The surface that the binder covered was a largely helical patch of an HTH merR-type domain-containing protein, where aromatic and aliphatic side chains lay among arginines, glutamines and a glutamate. The binder was a helical minibinder of 85 residues. All structures and outcomes described here were computational predictions, and none came from an assay.

Target sequence: MLIGELAERAGVSTRTLRFYEQQGLITARRAPNGYRQYDESDLRLVAQIRSLLAAGFTLEETRPFVDCLRSGHATGDACPEPVAVYRRKLAEIDAEIRTLVRRRADVAAQLARACPGCTVPQEATNDHGDQRDLRRAGAERPGPGPGRLLGRLVPAVQDDRADP

Starting binder sequence: SENYTPRDRRLIERADSEMKTALAIALKTGDMERALRRLARVIERARRSSPKAFAFVRRFLDRQLRFFKDDPDMYEMLARARALA

Structure prediction before any mutation:
Amino acid sequence: MLIGELAERAGVSTRTLRFYEQQGLITARRAPNGYRQYDESDLRLVAQIRSLLAAGFTLEETRPFVDCLRSGHATGDACPEPVAVYRRKLAEIDAEIRTLVRRRADVAAQLARACPGCTVPQEATNDHGDQRDLRRAGAERPGPGPGRLLGRLVPAVQDDRADP
Amino acid sequence: SENYTPRDRRLIERADSEMKTALAIALKTGDMERALRRLARVIERARRSSPKAFAFVRRFLDRQLRFFKDDPDMYEMLARARALA
Repeated sequence: MLIGELAERAGVSTRTLRFYEQQGLITARRAPNGYRQYDESDLRLVAQIRSLLAAGFTLEETRPFVDCLRSGHATGDACPEPVAVYRRKLAEIDAEIRTLVRRRADVAAQLARACPGCTVPQEATNDHGDQRDLRRAGAERPGPGPGRLLGRLVPAVQDDRADP
Repeated sequence: SENYTPRDRRLIERADSEMKTALAIALKTGDMERALRRLARVIERARRSSPKAFAFVRRFLDRQLRFFKDDPDMYEMLARARALA
């Protein structure tokens, strides 16, 4: 297929595809007439890149998944390198969550100082925390969980229903 | 010419990744102001952190200006980012 058909089927602009090619994430074959040609495997590569970007991965973090698909695997995360990317991304997200919890505590302290009669809203809880979570048994409550953020980590399916 | 310390290599890799991602998201969303704000943060971090990382950021922007010369929205946003560097 030509670049215009790939762009339409992948739901991206031709400028996006040219940029992905500049970055070496996709590679066109040249037809005898000089036009760029793509196939169904290229559509899968572009779909994988879009899904990862939507889930908050960087463009360079998509490369191990693209390479995994190019080596003939059925899913972009069937290789060890994508798994390592997942692990690093989870660690980055956990660090961001700790930062947000700290910021919330600072604002709550300012509110309590400025308005002693005001109620400080309770921290959001992780939906993955079940009814027997340690915080319900008197253990120290964990910070807001990443469960909602992780719901968009590289599944084959985008979760657009949760976000308008 | 190519004598990067391990620290400079890490700074360059981070800047490269963040800039590429900003451009990819700009192409998807059309939000050039958001992309410019992301690039501005990368530029300022590189300026404060390493002359070699800052030089890399300028070269990256110059390459993208040439690549997007026929895309008015991307070109204008990149030109504004380059002016910050």

In the starting model, the binder's Leu23 and Leu27 (helix 1) and Phe67 and Phe68 (helix 3) gathered around target Phe19. Binder Lys20, Thr21 and Ala24 met target Leu59, and binder Asp71 formed a salt bridge with target Arg15. Each step made substitutions in the best design so far.

Owing to Lys20His/Lys28Gln/Phe67Asn, the first step, the predicted complex weakened. Lys20 had hydrogen-bonded to target Gln23 and paired with Glu60, Phe67 had rested on target Arg18, Phe19 and Gln22, and Lys28 had only grazed the target. The variant could not be placed reliably. Losing a charge pair and an aromatic ring was a plausible cause, although the substitutions could not be judged separately.

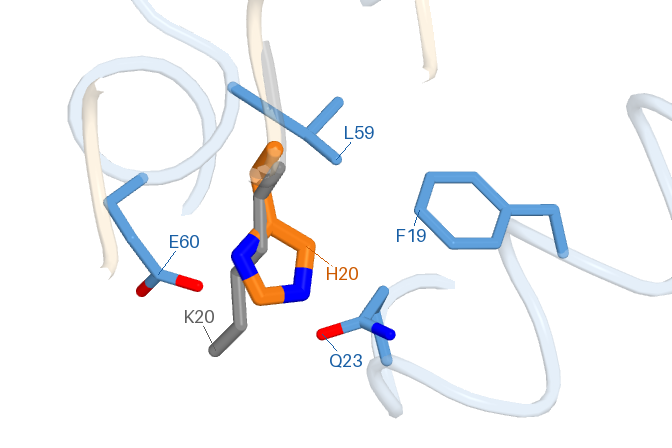
Lys20His laid onto the earlier pose near target Gln23, Leu59 and Glu60, with the old side chain gray, the new one orange and target residues blue. Only one of the repeated predictions is pictured each time, with dashes for its possible hydrogen bonds; the text goes by what most predictions agree on, which may be fewer bonds.

The Ala24Trp mutant showed diminished binding in the prediction. The alanine methyl group had sat against target Leu59, and no dependable pose emerged with tryptophan. The large, rigid indole probably did not fit the space available.

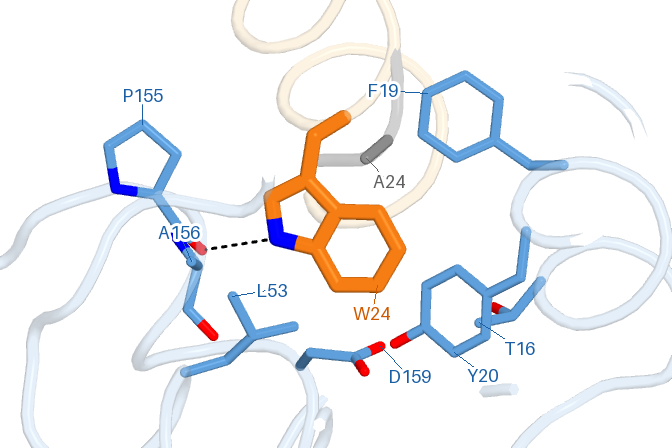
Ala24Trp with target Phe19, Tyr20 and Leu53.

The effect of Lys20Thr was computed to be unfavorable for binding, and the binder's position became uncertain. Besides its polar contacts, the lysine had lain along target Gln23, Leu59 and Glu60. Threonine, short and uncharged, could presumably replace neither that reach nor the salt bridge.

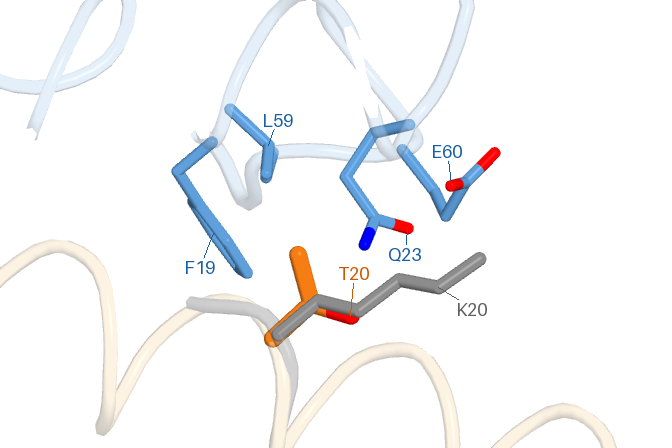
Lys20Thr laid onto the earlier pose, with target Gln23, Leu59 and Glu60.

For Leu27Phe, the model returned impaired binding. Leucine had fitted against target Arg15 and Phe19, whereas phenylalanine gave no trustworthy arrangement. Since both side chains are hydrophobic, size or shape was the likely difficulty.

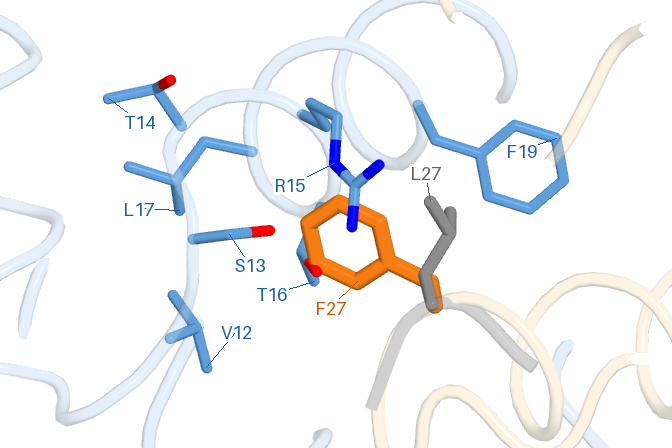
Leu27Phe laid onto the earlier pose, with target Arg15, Thr16 and Phe19.

Relative to the best design so far, still the starting one, Phe68Tyr weakened the predicted association. Phe68 had leaned on target Phe19, and the tyrosine's contacts could not be established. Its added hydroxyl may have been buried without a hydrogen-bond partner to repay the loss of water.

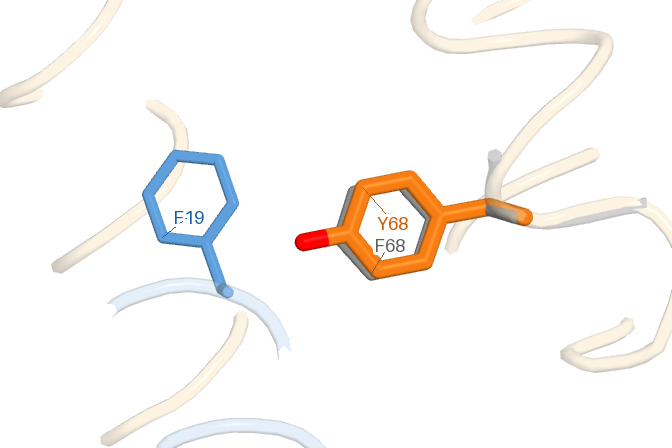
Phe68Tyr laid onto the earlier pose, with target Phe19.

The outcome of Arg38Lys was a predicted gain in binding, and the substitution was carried forward. Neither side chain at this helix 2 position touched the target steadily. The binder shifted, and its Ser17 lost a hydrogen bond to target Thr58 and its packing against Glu60. These contacts did not explain the gain.

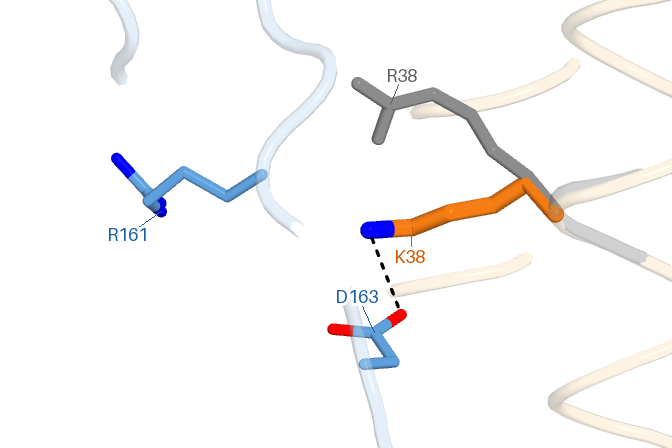
Arg38Lys, with the old binder laid onto the new pose, and target Arg161 and Asp163.

With Glu18Arg/Leu27Thr/Phe67Trp, the modelled complex weakened greatly and had no reliable geometry. Glu18 had made no lasting contact, but Leu27 and Phe67 had both bordered target Phe19. Making one smaller and more polar while enlarging the other may have spoiled the fit around that ring.

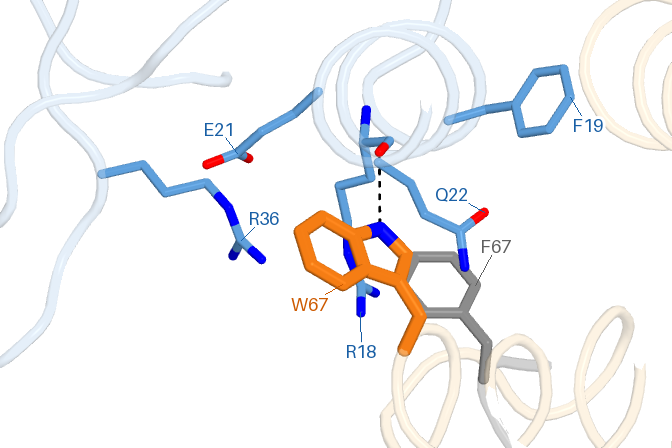
Phe67Trp with target Arg18, Phe19 and Gln22.

In the Leu27Ala/Arg34Lys/Phe67Pro mutant, predicted binding was sharply diminished, and the pose was left in doubt. Arg34 had no regular partner on the target. Alanine and proline would have removed much of the packing around target Phe19, and proline, which lacks a backbone amide hydrogen, could also have disturbed helix 3.

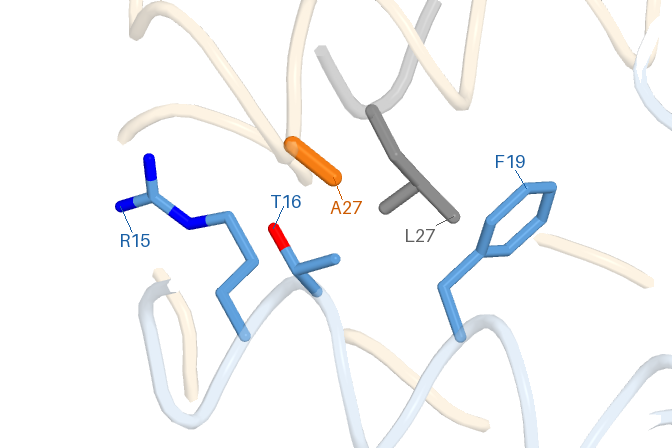
Leu27Ala with target Arg15, Thr16 and Phe19.

The step Asn3Gly/Ser17Ala/Lys20Pro was unfavorable for computed binding. Asn3 had not engaged the target steadily, and Ser17 by then only brushed target Thr58 and Glu60. No credible pose was obtained, but the earlier threonine result made position 20 the leading suspect, since proline would forfeit the lysine's polar contacts and might strain helix 1.

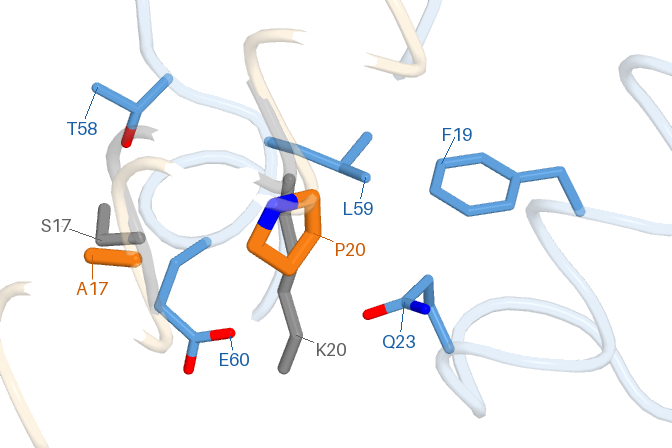
Lys20Pro and Ser17Ala with target Gln23, Thr58, Leu59 and Glu60.

For Ala24Leu, the model gave greatly improved binding, and the substitution joined Arg38Lys in the best design so far. Where alanine had reached only target Leu59, leucine also met Phe19 and Leu53. As the pose shifted, binder Leu27 regained packing against target Arg15, while binder Asp71 kept only its salt bridge to that residue. Binder Thr21 lost its contact with target Thr58 and its hydrogen bond to the Leu59 backbone. Better filling of the hydrophobic patch apparently outweighed these losses, with a side chain smaller and more adaptable than tryptophan.

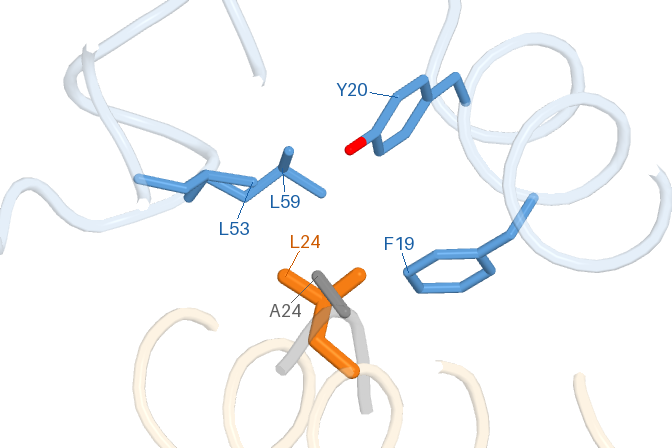
Ala24Leu with target Phe19, Tyr20, Leu53 and Leu59.

Compared with that design, Leu27Tyr/Arg34Tyr/Asp73Gly greatly weakened the predicted association. Leu27 had touched target Arg15 and Phe19, Arg34 had lain against target Arg161, and Asp73 had formed a salt bridge with target Arg15. The new contacts were uncertain, but crowding at position 27 and the missing carboxylate could both have contributed.

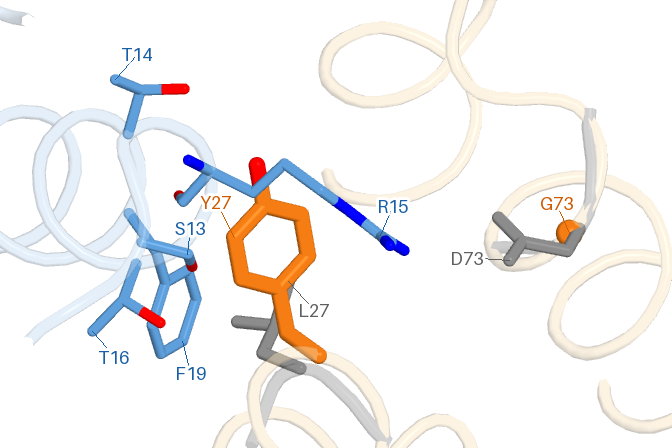
Leu27Tyr and Asp73Gly laid onto the earlier pose, with target Arg15 and Phe19.

Leu24Pro resulted in a large loss of predicted binding, with no well-defined complex. Proline could hardly have matched the leucine's reach to target Phe19, Leu53 and Leu59. Because the small alanine had been tolerated here, distortion of helix 1 probably added to the cost.

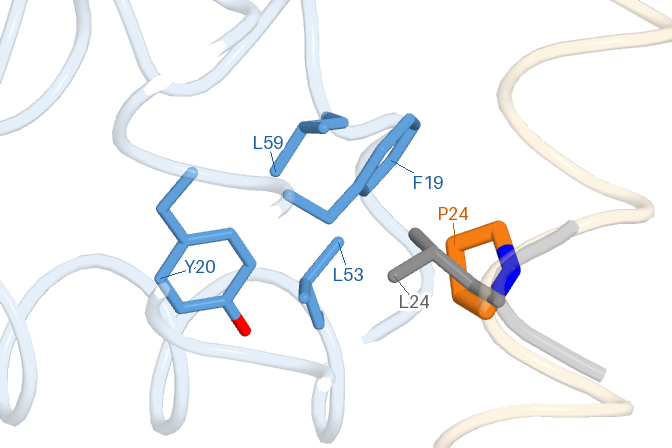
Leu24Pro with target Phe19, Leu53 and Leu59.

Owing to Arg41Lys/Phe67Val/Asp71Asn, the computed complex became much weaker, and its structure was unresolved. Arg41 had held no steady contact. Valine was probably too small to cover target Arg18, Phe19 and Gln22 as the phenyl ring had, and neutral asparagine could not preserve the salt bridge to target Arg15.

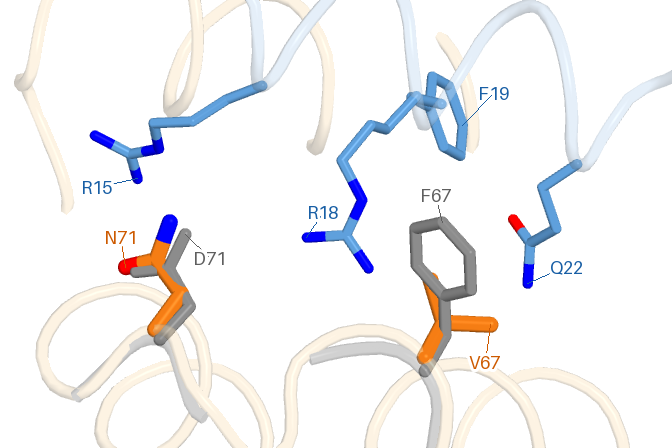
Phe67Val and Asp71Asn laid onto the earlier pose, with target Arg15, Arg18, Phe19 and Gln22.

The Leu23Phe/Arg34Gln/Phe68His mutant was predicted to bind far less well. Leu23 and Phe68 had flanked target Phe19, and Arg34 had touched target Arg161. Without a reliable pose the cause remained open, although added bulk and polarity beside Phe19 offered a reasonable explanation.

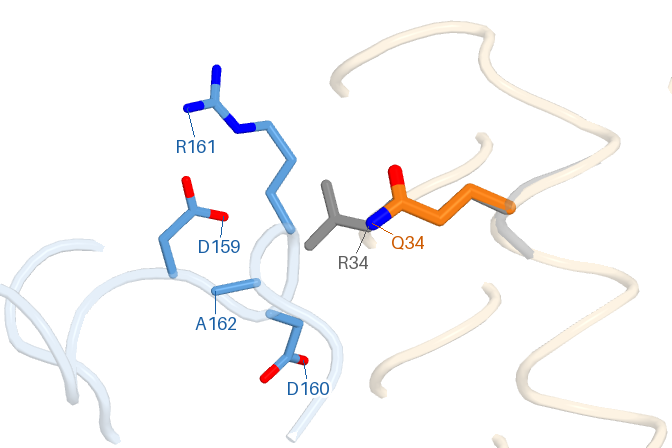
Arg34Gln laid onto the earlier pose, with target Asp160 and Arg161.

The effect of Asp16Tyr was strongly unfavorable for modelled binding. Asp16 had sat near the like charge of target Glu60, so its removal might have been expected to help. That contact did not account for the result, and the tyrosine could not be located with confidence.

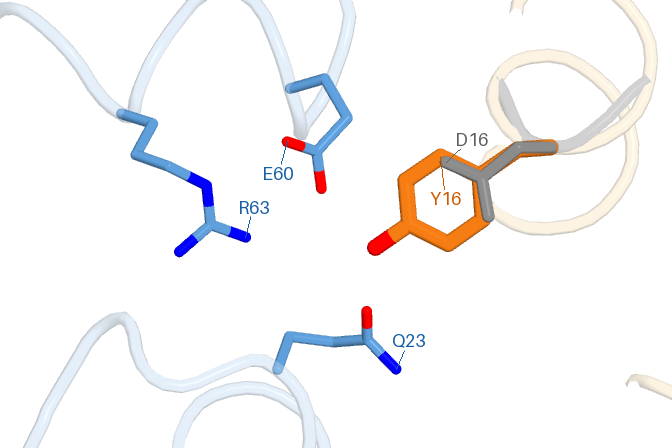
Asp16Tyr laid onto the earlier pose, with target Gln23, Glu60 and Arg63.

For Ala22Ile/Leu24Ala/Lys28Glu, the model reported improved binding, and all three substitutions were kept. Lys28 had only skimmed target Tyr20 and Leu53, whereas Glu28 formed a salt bridge with target Arg50. Position 24 again touched only target Leu59, while binder Thr21 recovered its packing against target Thr58 and its hydrogen bond to the Leu59 backbone. Position 22 had no steady target contact before or after. The new charge pair and restored Thr21 contacts may have more than repaid the lost leucine packing, but no single substitution could be credited.

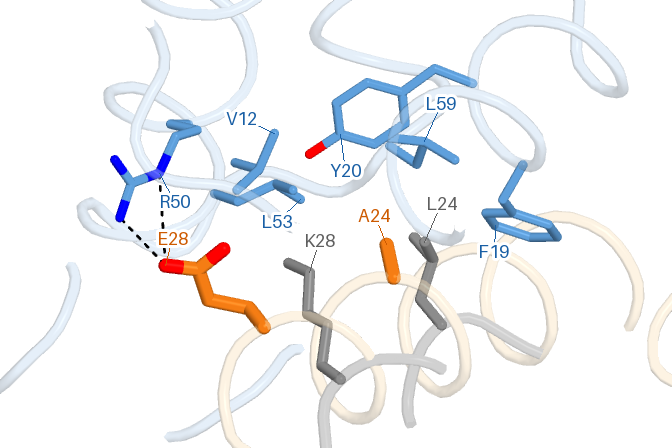
Leu24Ala and Lys28Glu with target Phe19, Arg50, Leu53 and Leu59.

Relative to the best design so far, Arg41Phe left the predicted association about the same and was not adopted. Arg41 had by then paired with target Asp160, whereas phenylalanine found no stable partner, and the pose shifted. That salt bridge to a target loop therefore seemed dispensable.

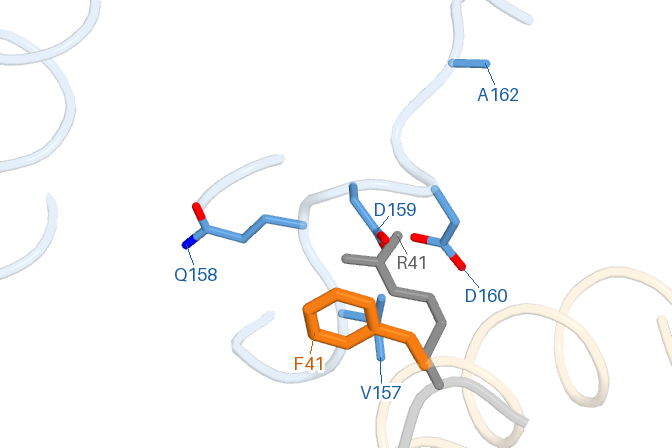
Arg41Phe with target Gln158, Asp159 and Asp160.

The best design overall differed from the start by Ala22Ile/Lys28Glu/Arg38Lys. It was predicted to bind far better, and its interface was modelled with confidence.

Final binder sequence: SENYTPRDRRLIERADSEMKTILAIALETGDMERALRKLARVIERARRSSPKAFAFVRRFLDRQLRFFKDDPDMYEMLARARALA

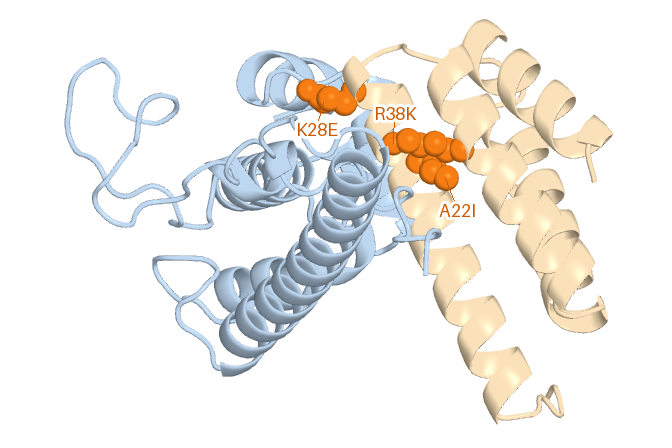
The final complex, with the target pale blue, the binder pale orange and the side chains that differ from the start as orange spheres.

The predictions favored a closely fitted nonpolar surround for target Phe19, supplied by binder Leu23, Leu27, Phe67 and Phe68. Even modest single substitutions at 27 and 68 were unfavorable, while the evidence for 23 and 67 came only from combined changes. Position 20 called for the length and positive charge of lysine, facing target Gln23 and Glu60. Position 24 suited an aliphatic side chain against target Leu59: leucine was much better than alanine in direct comparison, although the best design combined alanine with Ile22 and Glu28.

Around this core, the favored binder offered Thr21 to the backbone of target Leu59, Gln64 to target Gln22, Asp71 and Asp73 to target Arg15, and Glu28 to target Arg50. Lysine was preferred to arginine at binder position 38, and aspartate to tyrosine at 16, for reasons the contacts did not reveal. The predictions argued against proline in the contacting helices, tryptophan at 24, aromatic rings at 27, and smaller or more polar side chains around target Phe19.